# Swapping side chains on a nanobody against a fungal DUF985 protein

The target is a DUF985 domain-containing protein from Ascomycota.

Target sequence: MSWTEKAIEQLGLIPHPEGGYFKETDRATSTISAPASYSQSPPTRNLTTTIFYLLDSRSPKGHFHTNKSPTTHFHHRGRGIYVLIPKDGSRDVIEYEVGQESGRLQWIVTGEYWKASYLPEGEEGCLISEVVAPGFEFDDHEFMSKEELVRLVGEEKAKKYEWLLRKEEQKE

Starting nanobody, numbered sequentially: EVQLVESGGGLVQAGESLRLSCAASGSTSNIVFMGWYRQPPGKQREGVAAIWEAGYAMYAESVKGRFAISKANAKNTVYLQMNSLRPEDTAVYYCKVMRGAKKYWGQGTQVTVSS

Predicted starting complex, target first:
């Protein structure tokens, strides 16, 4: 049994709509008013939410998405690649490795970016935790369309990254 | 496009049960999320329960242990079993579906719980 199979079983991970596997581990009962730019359904947010998140060989991609709240990520095991695209088109695509070897053990992605991730070739898995503050609500979440990818990075570069869109979004 | 039809609402007494259904039709391939929201009288719409394509269910704290969400993939239908109903559960209940990057809402079904 691989370490990723053990992790799925021991942590109770299930497939995530973004790709990979997750389990919500906490949802703080304290709340704040949702910031004006967030969905107002609901009108509040839990103070924090936390998950485990895993990529493995069977589900090696976290597809492009965005969330309103900043997400702080904490590395546990393995290696992964993160791909960020600024929503305002101000800069080119940002890519970086996470894990013990790169030394990137914590990283933050805000609602200013589209985010995807994937396993490098030959890697068995990448296990992390995520803290979302203000806490996660699905109405703050959005999958990236191909049209938005093309708009932000242009037709030619979009061909390089479209494999990280959900398959429904990859269609012409 | 996706069309959503809710059913199963009605008037019941506190402590009774209702089962809501939401059937999705049209372009229903790749539905990733199905959920129930409610709008109580004079209040904003709030999430009640949701189920993701892999079967993971989420619930508002106020309904945990009383409500159960489920789906029948072959029928593209999501259900909300509402047990031990209380007057504060009175609301218009809306179905929401996410297909890829697109979100769809039903027209709503009224649930009224009398004391």

All structures and binding effects here are computed predictions, not measurements.

## Variant 1

Q: Nanobody N30 rests on target E168, F33 on F138, and Y56 on I14 and F22, while K96 forms a salt bridge with D139. Is the N30R/F33D/Y56F/K96H variant predicted to bind more tightly?

A: No, predicted binding is weaker, with no reliable pose. Placing a charge against the target's F138 ring could be costly, but four simultaneous swaps obscure the cause.

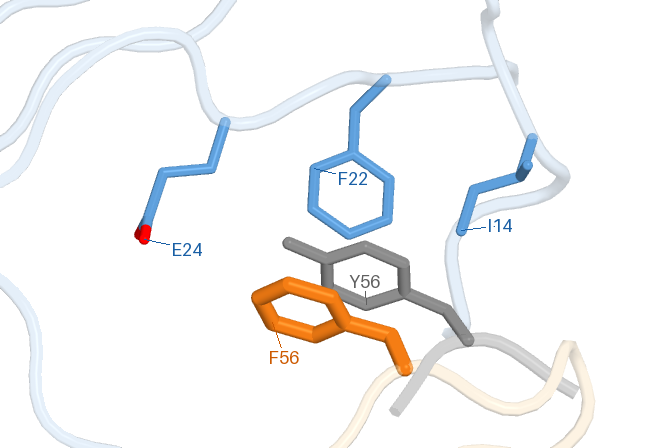
Y56F near target I14, F22 and E24, with the old side chain gray, the new one orange and target residues blue. Each close-up shows one of several predicted models, with close polar atoms joined by dashes; only those that persist from model to model count as bonds in the text.

## Variant 2

Q: Y56, in CDR2, lies against target I14 and F22. What affinity change is expected for Y56I?

A: A decrease, and the placement becomes uncertain. Branched isoleucine probably cannot replace a flat ring against target F22.

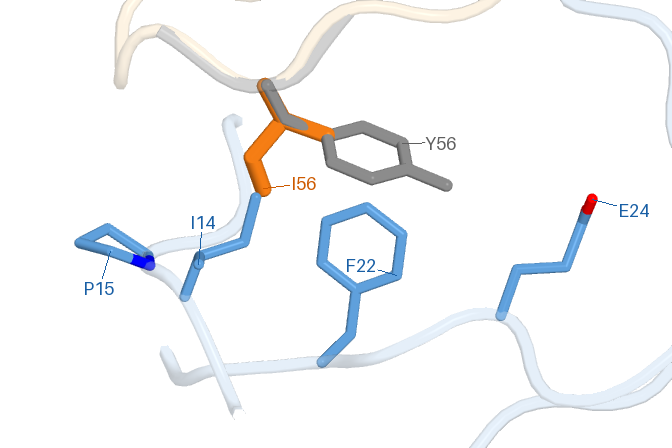
Y56I, overlaid on the parent pose, near target I14, F22 and E24.

## Variant 3

Q: F33 touches target F138, Y56 touches I14 and F22, and A101 meets F143 and E169. Is F33P/Y56F/A101W predicted to disrupt association?

A: Yes, modelled association suffers and no convincing arrangement emerges. Proline may distort CDR1, or tryptophan may crowd CDR3.

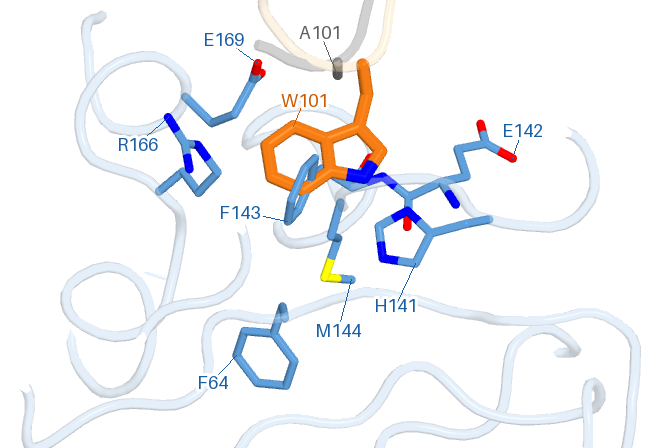
A101W, overlaid on the parent pose, near target F143, R166 and E169.

## Variant 4

Q: Does predicted binding rise after Y56P removes the ring beside target I14 and F22?

A: No, it falls, without a dependable pose. Proline offers less packing surface and constrains the backbone, and either could hurt.

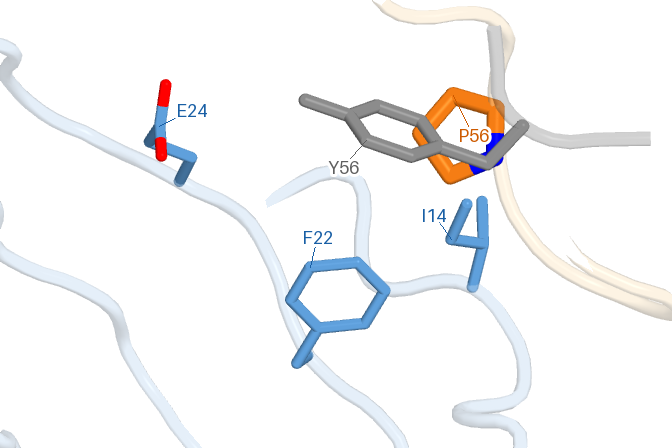
Y56P, overlaid on the parent pose, near target I14, F22 and E24.

## Variant 5

Q: V32 contacts target R166, F33 contacts F138, A54 contacts P15, and K103 grazes H141. Does the modelled V32T/F33D/A54S/K103S variant hold on more tightly?

A: Seemingly not; its grip loosens and its position is unclear. Three nonpolar contacts turn polar at once, which may weaken the packing.

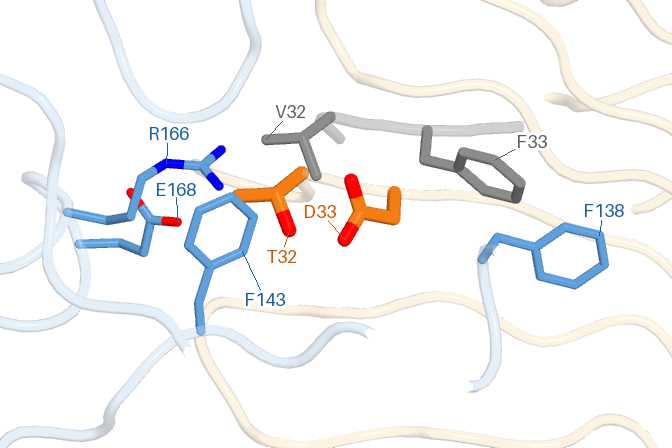
V32T and F33D near target F138, F143, R166 and E168.

## Variant 6

Q: K96, in CDR3, pairs with target D139. True or false: with K96N, predicted binding falls below that of the parent sequence.

A: True, and no trustworthy pose remains. Asparagine is shorter and neutral, so the missing salt bridge is the likely reason.

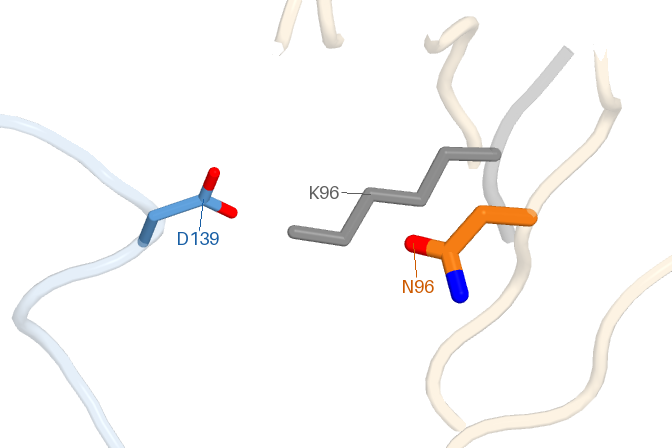
K96N beside target D139.

## Variant 7

Q: K103, in CDR3, only brushes target H141. Is K103R predicted to bind more tightly?

A: No, predicted binding is weaker and the docking uncertain. Arginine preserves the charge, and such a slight contact does not explain the result.

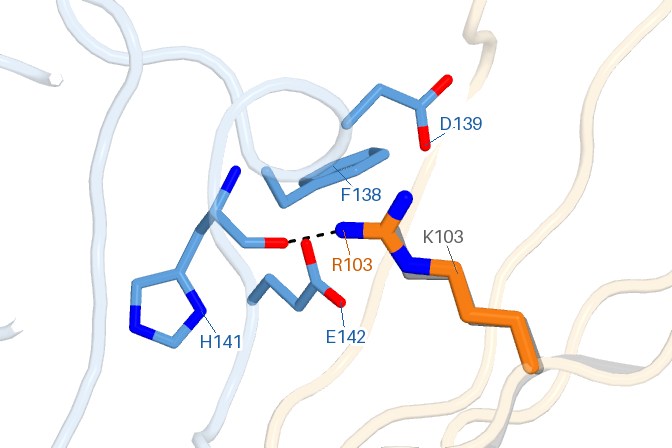
K103R near target D139, H141 and E142.

## Variant 8

Q: W52 spans target H16, P17, F22 and F138, F33 also touches F138, and K96 pairs with D139. What affinity change is expected for F33H/W52G/K96H?

A: A decrease, with no credible pose. Glycine removes a broad packing surface and mostly neutral histidine probably loses the salt bridge, though neither is tested alone.

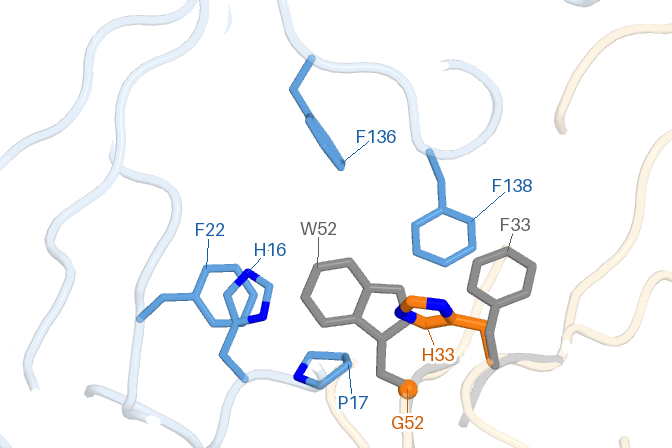
W52G and F33H, overlaid on the parent pose, near target P17, F22 and F138.

## Variant 9

Q: V32 sits against target R166, Y56 against I14 and F22, and K103 at the edge of H141. Is V32I/Y56I/K103H predicted to disrupt association?

A: Yes, modelled association weakens and the pose is unresolved. Y56I already hurts alone, and its companions do not rescue it. The starting design remains the parent sequence.

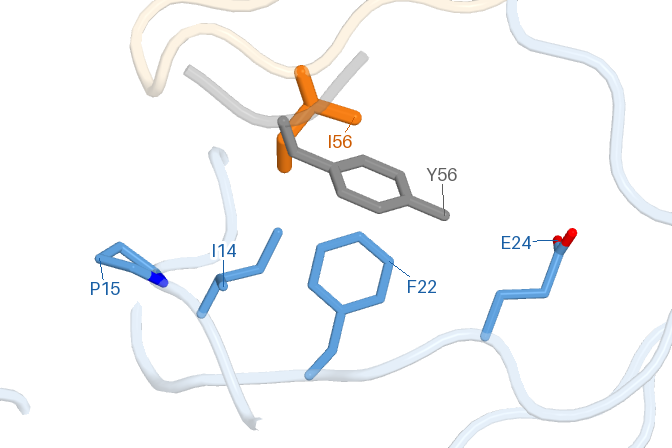
Y56I near target I14, F22 and E24.

## Variant 10

Q: V32 leans on target R166, E53 forms a salt bridge with it, and A54 touches P15. A101 meets F143 and makes a backbone hydrogen bond to E169. Does predicted binding rise after V32P/E53Q/A54Y/A101D?

A: Yes, it rises greatly, and this becomes the parent sequence. P32 touches target F143 as well as R166. Q53 hydrogen-bonds to R166 and rests on P17, Y54 covers P15, H16 and P17, and D101 trades the old contacts for a hydrogen bond to S145.

Nanobody N30 gains a backbone hydrogen bond to target R166, R45 loses one to S41, and Y56 exchanges I14 for F138. Broader packing plausibly helps, but no single swap can claim the gain.

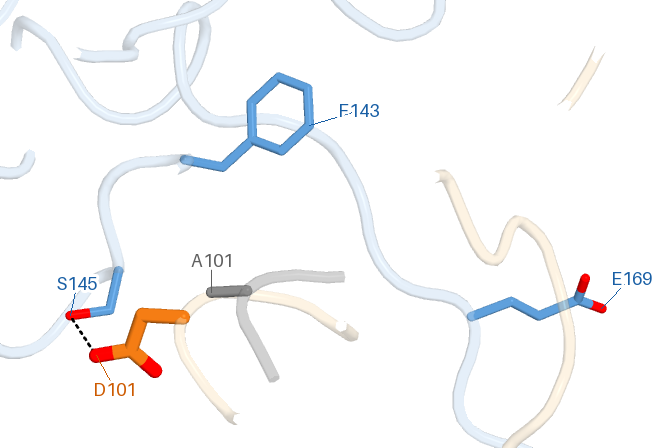
A101D near target F143, S145 and E169.

## Variant 11

Q: S27 has no lasting partner, W52 now touches target P17, F136, F138 and H141, and R99 lies against E168. Does the modelled S27H/W52L/R99I variant hold on more tightly?

A: Seemingly not; its grip loosens sharply and the pose shifts. H27 skims target E169 and Q170, and I99 keeps E168. L52 retains P17 and F138 and adds F22, but loses F136 and H141. Nanobody Y56 also loses F138 and a hydrogen bond to E24. Leucine may be too small to fill in for tryptophan, although the other swaps could contribute.

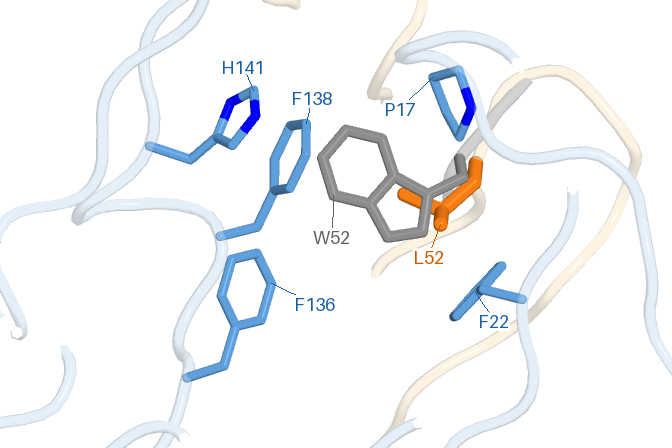
W52L among target P17, F22, F136, F138 and H141.

## Variant 12

Q: Y54, in CDR2, covers target P15, H16 and P17. True or false: with Y54F, predicted binding falls below that of the parent sequence.

A: False; it is predicted to bind better, and F54 is carried forward. The same three contacts remain, suggesting that the ring does the work. Dropping the hydroxyl may reduce the cost of shedding water against this proline-rich patch.

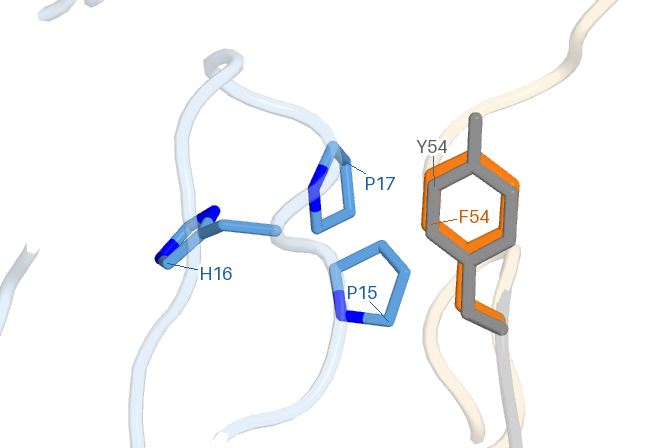
Y54F against target P15, H16 and P17.

## Variant 13

Q: F33 touches target F138, and R99 touches E168. Y56 contacts F22, E24 and F138, with a hydrogen bond to E24. Is F33M/Y56H/R99L predicted to bind more tightly?

A: Yes, predicted binding is tighter, making this the new parent sequence. M33 keeps target F138 and L99 keeps E168. H56 holds a flat ring against F22 and E24, but gives up F138 and the hydrogen bond. Nanobody N30 gains contacts with target E169 and Q170. Flexible methionine may fit better, though the three effects cannot be separated.

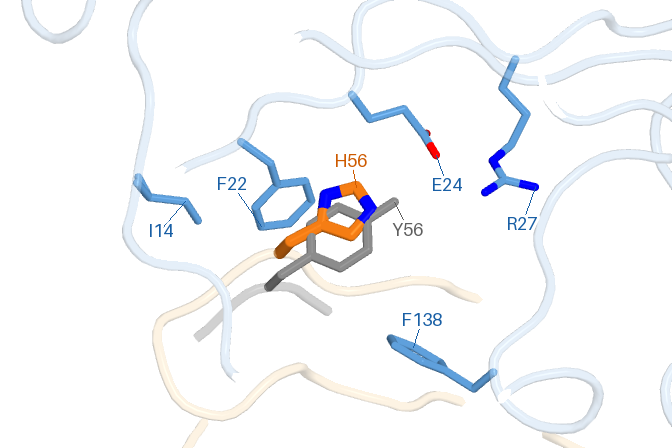
Y56H near target F22, E24 and F138.

## Variant 14

Q: S27 hydrogen-bonds to target E169, N30 to R166 and the K167 backbone, and D101 to S145. F54 covers P15 through P17. What affinity change is expected for S27Y/N30T/F54A/D101E?

A: A large decrease, with no reliable placement. Losing the ring while altering three hydrogen-bonding side chains probably removes too much support.

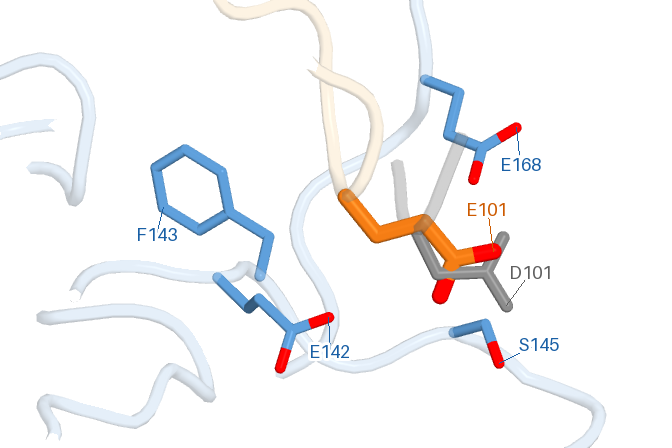
D101E near target F143, S145 and E168.

## Variant 15

Q: S27 and S29 hydrogen-bond to target E169, S29 also to the Q170 backbone, and N30 to R166 and K167. A50 touches F138. Is S27K/S29G/N30D/A50V predicted to disrupt association?

A: Yes, modelled association weakens. K27 finds no steady partner, G29 only grazes target E168, and V50 keeps F138. D30 makes backbone hydrogen bonds to R166 and E168, but brings its negative charge close to E168. Repulsion and the lost serine bonds are plausible causes.

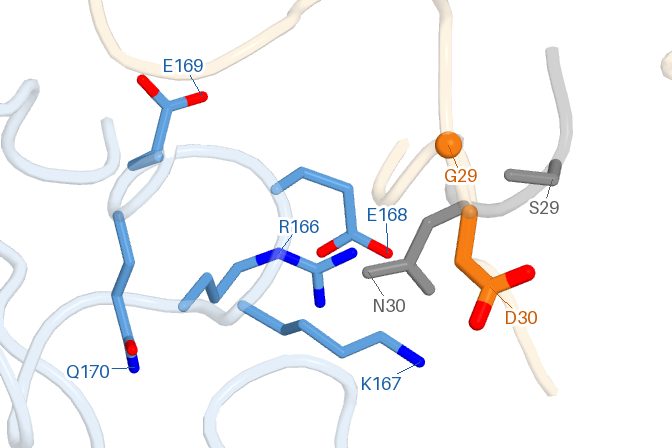
N30D and S29G beside target R166 through Q170.

## What this target wants

Variant 13 is the best overall, with a confidently modelled interface and far better predicted binding than the start. It carries V32P, F33M, E53Q, A54F, Y56H, R99L and A101D.

Final sequence: EVQLVESGGGLVQAGESLRLSCAASGSTSNIPMMGWYRQPPGKQREGVAAIWQFGHAMYAESVKGRFAISKANAKNTVYLQMNSLRPEDTAVYYCKVMLGDKKYWGQGTQVTVSS

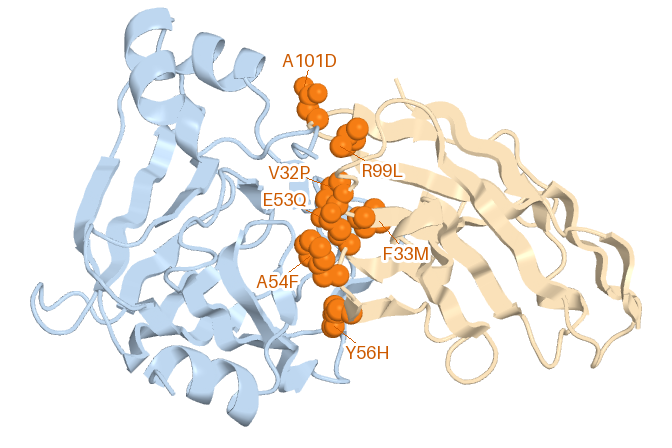
The final complex, with the target pale blue, the binder pale orange and changed side chains as orange spheres.

The predictions favor rings in CDR2: W52 across the target's aromatic patch, F54 over P15 through P17, and a flat ring at 56 against F22. Nonpolar M33, A50 and M58 surround target F138, while P32 meets F143.

Polar contacts complete the modelled interface. Nanobody K96 and Y37 hold target D139, Q53 bonds to R166, and D101 to S145. Small, neutral S27, S29 and N30 hydrogen-bond along target R166 through Q170.

Single swaps argue against isoleucine or proline at 56, asparagine at 96 and arginine at 103. More tentatively, combined swaps suggest avoiding smaller side chains at 52 and 54, and aspartate at 30 or 33.